Biochemist: The target is RQC P-site tRNA stabilizing factor, with this sequence: MRLDKFLKVSRLIKRRTLAKEVCDGGGVEVNRRPAKASTEVKPGDVLTLKLGNRWQTVEVLATPEHIAANQARETYRVLAEGQAENPEK

The starting antibody Fv, numbered sequentially along each chain, is: VH: QVQLVQSGAEVRKPGASTKVSCKASGYTLTSGNMHWVRQAPGQGLEWMGIILVILGATTYAQKLQGRVTMTRDTSTSTVYMELSSLRSEDTAVYYCAREERDERTGISYIQYWGQGTLVTVSS VL: QSVLTQPSSVSGTPGQRVTISCSGSSSNIGFSSVNWYQQLPGTAPKLLIYGDSKRASGVPDRFSGSKSGTSASLAISGLQSEDEADYYCAAVDIPRGQDVFGGGTKLTVL

Folding the sequences together gives this model.
Amino acid sequence: MRLDKFLKVSRLIKRRTLAKEVCDGGGVEVNRRPAKASTEVKPGDVLTLKLGNRWQTVEVLATPEHIAANQARETYRVLAEGQAENPEK
Amino acid sequence: QVQLVQSGAEVRKPGASTKVSCKASGYTLTSGNMHWVRQAPGQGLEWMGIILVILGATTYAQKLQGRVTMTRDTSTSTVYMELSSLRSEDTAVYYCAREERDERTGISYIQYWGQGTLVTVSS
Amino acid sequence: QSVLTQPSSVSGTPGQRVTISCSGSSSNIGFSSVNWYQQLPGTAPKLLIYGDSKRASGVPDRFSGSKSGTSASLAISGLQSEDEADYYCAAVDIPRGQDVFGGGTKLTVL
Repeated sequence: MRLDKFLKVSRLIKRRTLAKEVCDGGGVEVNRRPAKASTEVKPGDVLTLKLGNRWQTVEVLATPEHIAANQARETYRVLAEGQAENPEK
Repeated sequence: QVQLVQSGAEVRKPGASTKVSCKASGYTLTSGNMHWVRQAPGQGLEWMGIILVILGATTYAQKLQGRVTMTRDTSTSTVYMELSSLRSEDTAVYYCAREERDERTGISYIQYWGQGTLVTVSS
Repeated sequence: QSVLTQPSSVSGTPGQRVTISCSGSSSNIGFSSVNWYQQLPGTAPKLLIYGDSKRASGVPDRFSGSKSGTSASLAISGLQSEDEADYYCAAVDIPRGQDVFGGGTKLTVL
């Protein structure tokens, strides 16, 4: 699944256009490597999301084409989070 | 109070399969993901995998790929772990363990453990 | 062995402070939070610490966790005879999101 689509489906980023902008601006890594909106993600991949001065690390658990908003949190789990300008690579 | 009650101890021959059940009470099964962890006699804890209870999706430990299958039945609040092609080194206590999420941060962690199921593979 | 390295044993006397180390790498402890488990003989593991340093419900404040870089530590102050147990650190290892446990540390109270 494309990274920008996963971020929208999981509700980690509510709008796909914002998800694409964050990815292309260097705000997302997949398995500790810089990623683009078109980067493919699959279950087991680990994402680092930087949104402003906050960051979180999530593991992709499922990539369903569609999921209800109140069930979307089952598609990932949060491994770590914090507030830092530049999380360590 | 959350409780995980596992099926009883088993003795199996090499090459057979085992299927351990884990019944949850005190919460809806769909409120947390289930892990399986085993411990060989005198050894440490070994993670086997996780099952997503709503979607039914699974992630297994790489060394167990092809031998382990995890399933769930939400109507009975039960998860299952099946291990095939058993070997003597699969002799262990098998635990189910329920994931929780921190309310403030969302960070996931294993909180509740079943009592364990001893599976003995006798050669 | 395990990708997370713990000393095989530590010891202390009642009332003292002991620490148990957990060494990993940038692909696990340096990337995900660390949890700590206590296992009394013949029992299931019990969560002590999650998210590097947060105590689980009902865990006394004499248990504390910390992390620095790719290493984590569990500290037990005011050591008691009932603290004699095995202790495991845990984290998630990448790139395939594999949960890993340390090899375990046997704590003996003298």

Structural biologist: All structures and binding effects here are computed, not measured.

Biochemist: What does the first step, VH I107L, do?

Structural biologist: It is predicted to be advantageous and becomes the running best. Isoleucine at this CDR-H3 position rests against target A80 and E81. Leucine keeps both and also reaches target V78, so moving the branch further from the backbone probably improves the hydrophobic fit along this strand.

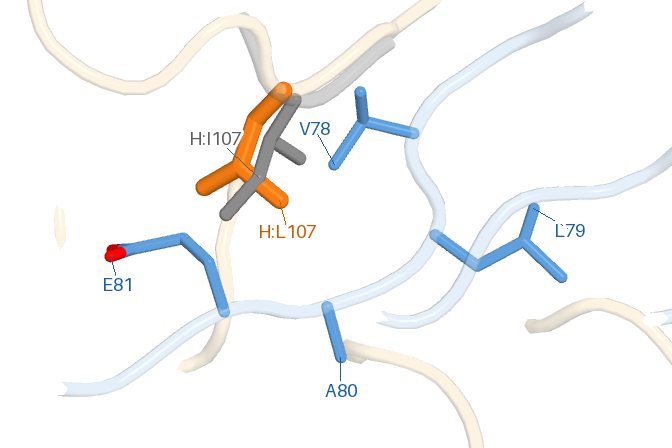
VH I107L is shown with the old side chain in gray, the new one in orange, and target V78, L79, A80 and E81 in blue. Throughout, dashed lines are the polar contacts of just the one model drawn; the text counts only contacts that most of the models share.

Biochemist: What about VH N33A/VL F31I?

Structural biologist: Computed binding goes up, and both substitutions carry forward. The CDR-H1 asparagine only grazes target L61 and E74, and alanine makes no lasting contact. In CDR-L1, isoleucine keeps phenylalanine's contacts with target R32 and V46 but gives up T57. Elsewhere, the VH G32 backbone gains a hydrogen bond to target E74, VH S108 gains one to the target V78 backbone, and VH E99 settles against target R77. Smaller side chains may let the loops seat better, though neither substitution can be credited alone.

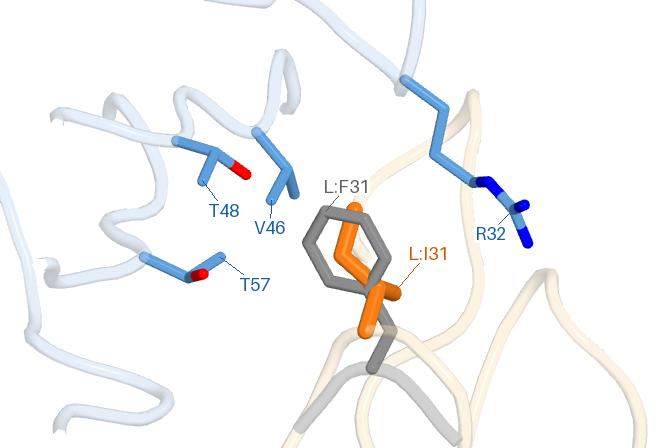
VL F31I is shown with target R32, V46, T48 and T57.

Biochemist: How does VH S31T/VL G97N fare?

Structural biologist: It is a poorer predicted binder and is dropped. Threonine in CDR-H1 meets target Q71, where serine only brushes E74. However, the backbone hydrogen bond between VL G97 in CDR-L3 and target G44 disappears, as do the bonds from VH S108 to target V78. Glycine may permit a loop shape that asparagine disfavors, but this step cannot separate the substitutions.

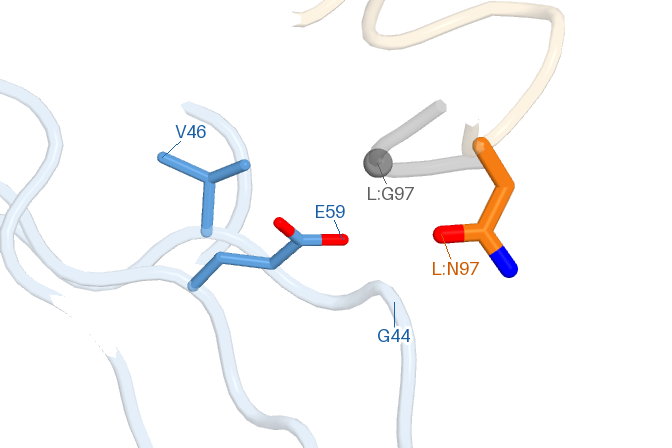
VL G97N is shown with target G44, V46 and E59.

Biochemist: And VL S32A?

Structural biologist: By the model, it is less likely to bind, so serine stays. Alanine in CDR-L1 makes fuller contact with target L79 than serine does, and VH S108 gains contact with target R77. These contacts don't explain the decline.

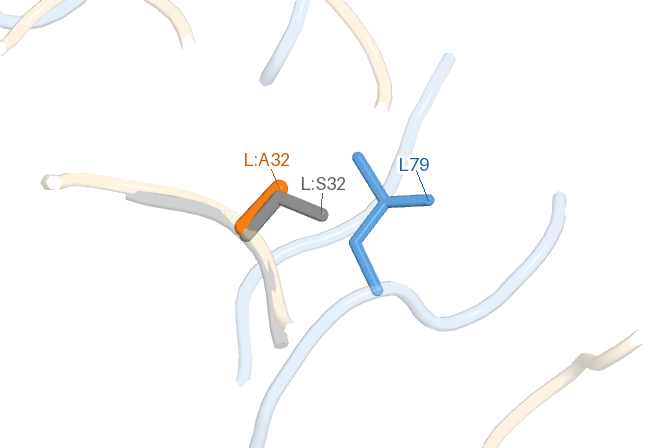
VL S32A is shown with target L79.

Biochemist: What happens with VH I54L/VL P95S?

Structural biologist: The pair is predicted to be damaging and is not kept. Leucine in CDR-H2 still lies against target Q71 and E74, but the backbones at VH 54 and 55 lose their hydrogen bonds to that glutamate. In CDR-L3, serine gives up proline's faint contacts with target N31, G44 and D45. Altered branching could displace one loop, or losing proline's rigidity could loosen the other.

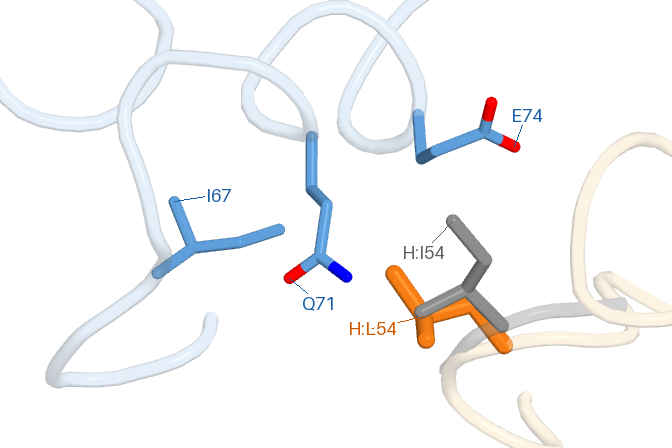
VH I54L is shown with target I67, Q71 and E74.

Biochemist: What does VH S31T do alone?

Structural biologist: It is predicted to be tolerated, leaving the running best unchanged. Like serine, threonine only skims target E74. VH L107 gains contact with target V78, while VH I54 and L55 lose their backbone bonds to target E74. The neutral result suggests that VL G97N is the main liability in the earlier pair, and that losing these bonds is not always costly.

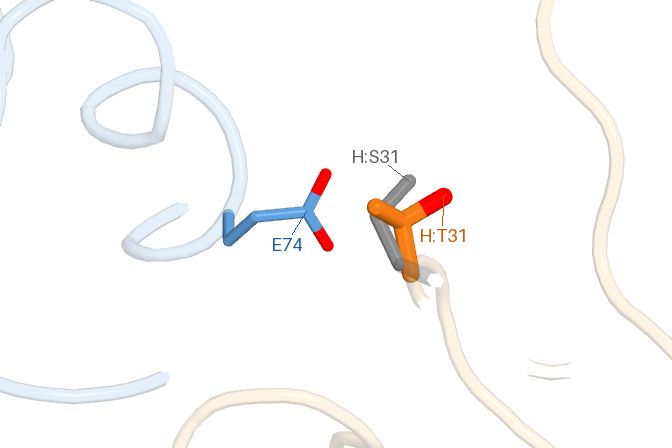
VH S31T is shown with target E74.

Biochemist: How about VH L52K?

Structural biologist: Computed binding goes down sharply, so leucine stays. This CDR-H2 leucine sits against target L61 and E74. Lysine keeps those contacts, reaches target R77 and hydrogen-bonds to the backbone of target R73 and Y76. But the binder shifts, and VH R101 loses its own bonds to those same residues. The lysine plausibly competes for them while bringing positive charge uncomfortably near a target leucine and arginine.

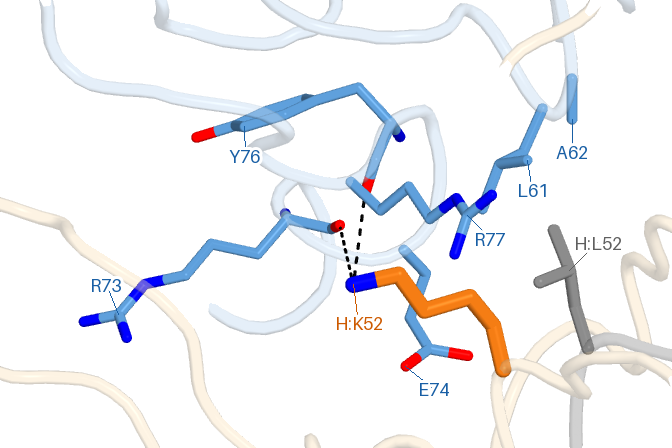
VH L52K is shown with target L61, R73, E74, Y76 and R77.

Biochemist: What comes of VH L55F?

Structural biologist: It gives a poorer predicted binder and is set aside. Leucine in CDR-H2 touches target I67, and its backbone bonds to target E74. Phenylalanine spreads across target A62, P64, I67, E74 and T75, but that hydrogen bond goes, along with the one from VH I54. The ring may be too bulky for the loop to sit as before, despite touching more surface.

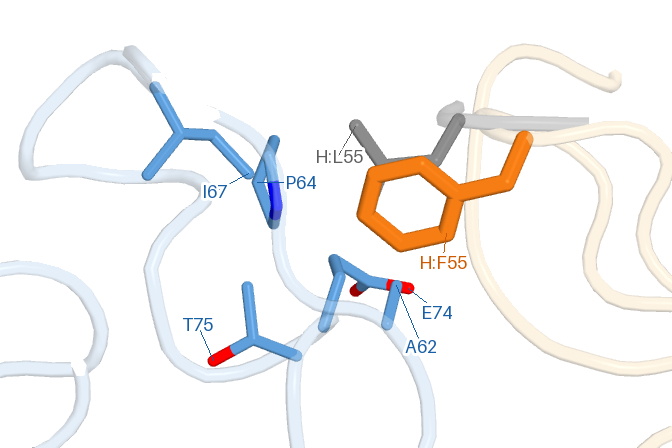
VH L55F is shown with target A62, P64, I67, E74 and T75.

Biochemist: And VL I94V?

Structural biologist: This is predicted to be damaging, so isoleucine remains. From CDR-L3 it spans target N31, R32 and V46, whereas valine, a carbon shorter, reaches only V46. VL G97 also trades its backbone bond to target G44 for one to target R77. The extra reach seems to help seat this loop.

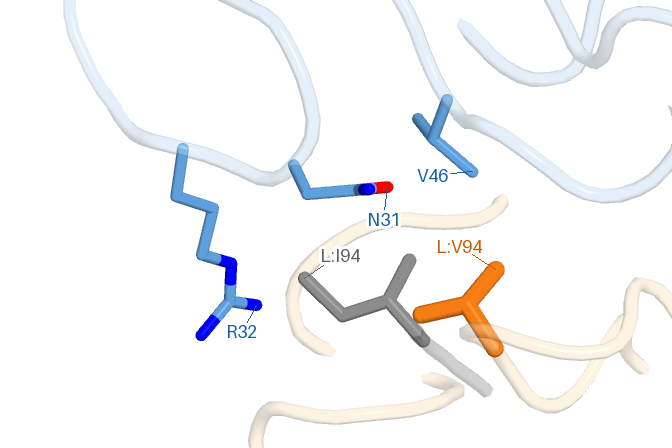
VL I94V is shown with target N31, R32 and V46.

Biochemist: What is the result of VH A33H/V53I/S108N?

Structural biologist: It is a better predicted binder, and all three join the running best. Where alanine has no stable contact, histidine lies against target L61, E74 and R77 and hydrogen-bonds to the E74 backbone. In CDR-H2, isoleucine loses valine's backbone bond to target E74. In CDR-H3, asparagine keeps serine's bonds to target V78 and adds contact with R77. VH E103 also forms a salt bridge with target R73, while VH R101 loses its bonds to the target backbone. Histidine filling unused space is a plausible reason for the gain, but its contribution is not isolated.

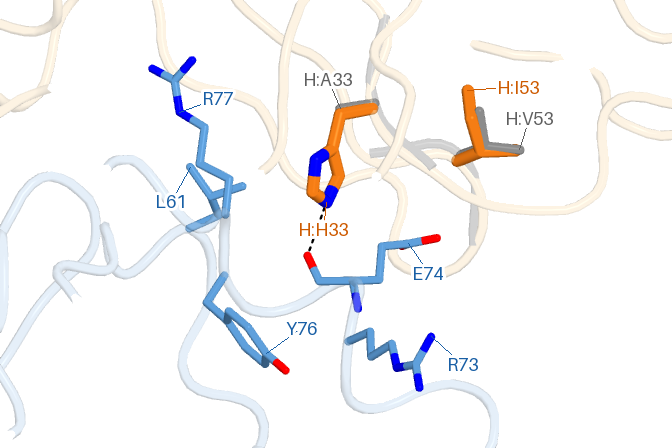
VH A33H/V53I is shown with target L61, R73, E74, Y76 and R77.

Biochemist: How does VL S33E compare with that?

Structural biologist: Computed binding goes down, and serine is retained. This CDR-L1 serine bonds to the target L79 backbone through both its own backbone and its hydroxyl. Glutamate keeps the first link, touches target A80 and bonds to the E81 backbone. It also brings its negative charge close to that of target E81, and repulsion plus the lost hydroxyl bond probably outweighs the gains.

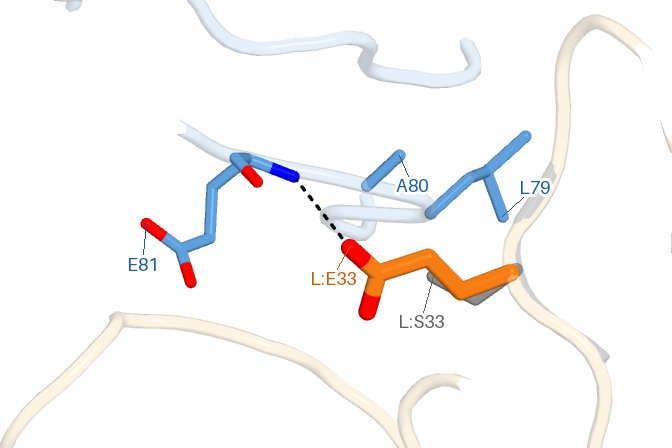
VL S33E is shown with target L79, A80 and E81.

Biochemist: What about VH H33R/N108S?

Structural biologist: The model makes it less likely to bind, so neither is adopted. Arginine keeps contact with target L61 and forms a salt bridge with E74, but loses histidine's bond to the target backbone and its contact with R77. Serine at VH 108 lacks asparagine's side-chain bond to target V78 here, and VL D99 ends up near the similarly charged target E59. The salt bridge apparently cannot offset these changes, and either substitution could be responsible.

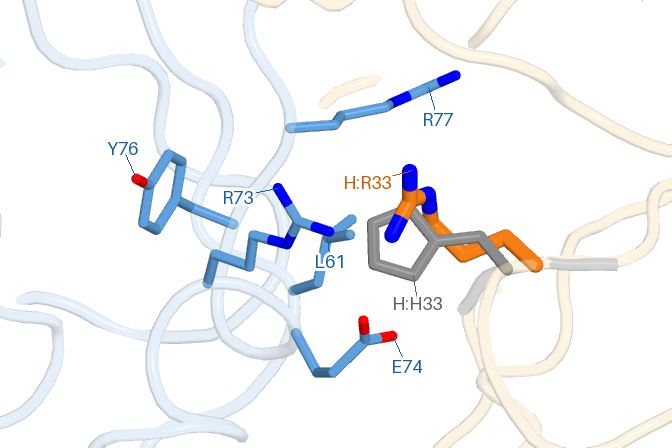
VH H33R is shown with target L61, R73, E74, Y76 and R77.

Biochemist: And VH R101I?

Structural biologist: Computed binding is about level, and the running best keeps arginine. Both side chains lean on target R73 from CDR-H3. Isoleucine removes the close pairing of positive charges, and VH G106 and N108 gain hydrogen bonds to target R73, but the VH E103 salt bridge is lost. These effects may cancel.

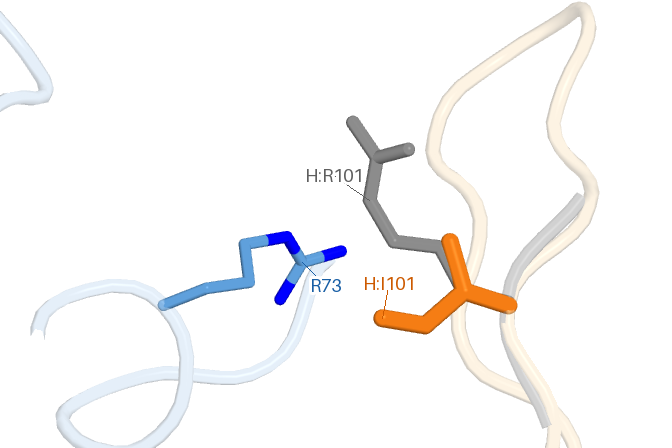
VH R101I is shown with target R73.

Biochemist: What does VH L52I/VL P95G give?

Structural biologist: A poorer predicted binder, which is not carried forward. Isoleucine still meets target L61 and E74, but VH I54 loses its backbone bond to E74, VH H33 leaves target R77, and VH L55 leaves target P64. Glycine loses proline's light contacts, and VL D99 again approaches target E59. Changed branching in CDR-H2 or a floppier CDR-L3 could each account for it.

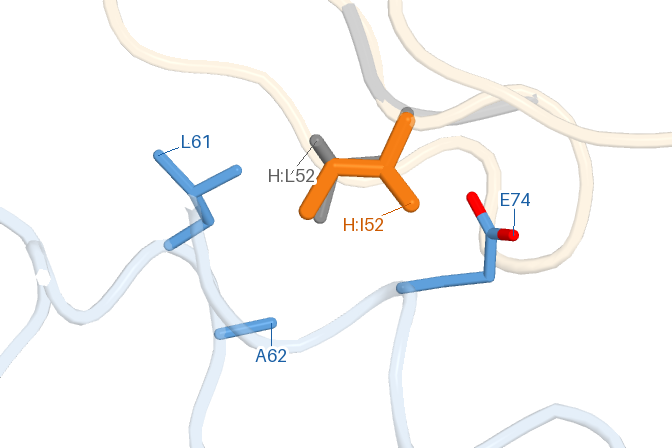
VH L52I is shown with target L61, A62 and E74.

Biochemist: How does VH G106S/VH L107F/VL S26W turn out?

Structural biologist: The combination is predicted to be damaging, and the running best stands. In CDR-H3, serine hardly reaches target V78, just like glycine, while phenylalanine adds target E81 to leucine's contacts. In CDR-L1, tryptophan rests on target R32 but loses serine's backbone bond to it, although VL G30 gains one. Further off, VH H33 loses target R77, and VH L52 and I54 lose interactions with target E74. The added bulk may disturb the wider fit, though no single substitution can be blamed.

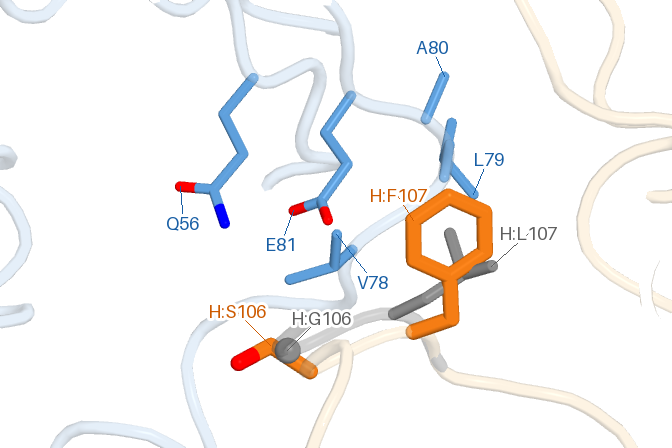
VH G106S/L107F is shown with target Q56, V78, L79, A80 and E81.

Biochemist: Which design is best overall?

Structural biologist: The one carrying VH N33H/V53I/I107L/S108N and VL F31I. It is a far better predicted binder than the start, with a confidently modelled interface. Its sequence is: VH: QVQLVQSGAEVRKPGASTKVSCKASGYTLTSGHMHWVRQAPGQGLEWMGIILIILGATTYAQKLQGRVTMTRDTSTSTVYMELSSLRSEDTAVYYCAREERDERTGLNYIQYWGQGTLVTVSS VL: QSVLTQPSSVSGTPGQRVTISCSGSSSNIGISSVNWYQQLPGTAPKLLIYGDSKRASGVPDRFSGSKSGTSASLAISGLQSEDEADYYCAAVDIPRGQDVFGGGTKLTVL

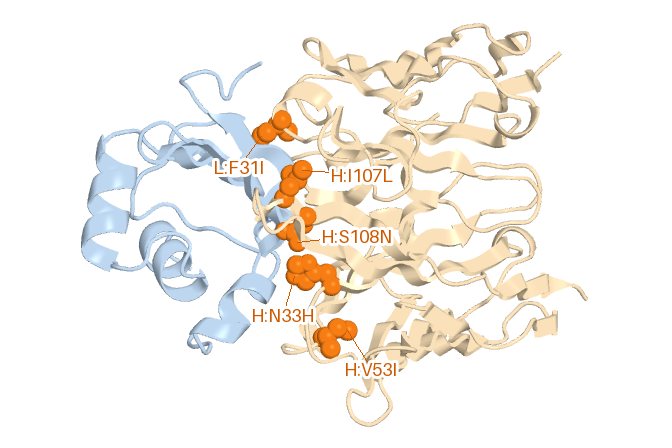
The whole final complex is shown with the target in pale blue, the binder in pale orange, and side chains that differ from the start as orange spheres.

Biochemist: So what does this target want from a binder?

Structural biologist: The predictions favor medium-sized aliphatic side chains surrounding hydrogen bonds that involve the backbone. Around target L61, I67 and E74, that means VH L52, I54 and L55, with binder backbone groups bonding to the glutamate. Along the target strand from R77 to E81, they favor leucine at VH 107 and a small hydroxyl at VL 33. Target R32 and V46 are covered by VL I31 and the full length of VL I94, while VL G97 bonds to target G44.

Histidine at VH 33 and asparagine at VH 108 supply polar side chains that bond to the target backbone, although they, like VL I31, are supported only in combinations. The acidic VL D99 and VH E103 pair with target R77 and R73, respectively.

The predictions disfavor lysine at VH 52 most strongly, and also glutamate at VL 33, phenylalanine at VH 55, valine at VL 94 and alanine at VL 32. Replacing VL P95 or G97 looks risky too, on evidence from paired substitutions. Extra contacts often fail to raise computed binding when they come at the expense of the existing fit.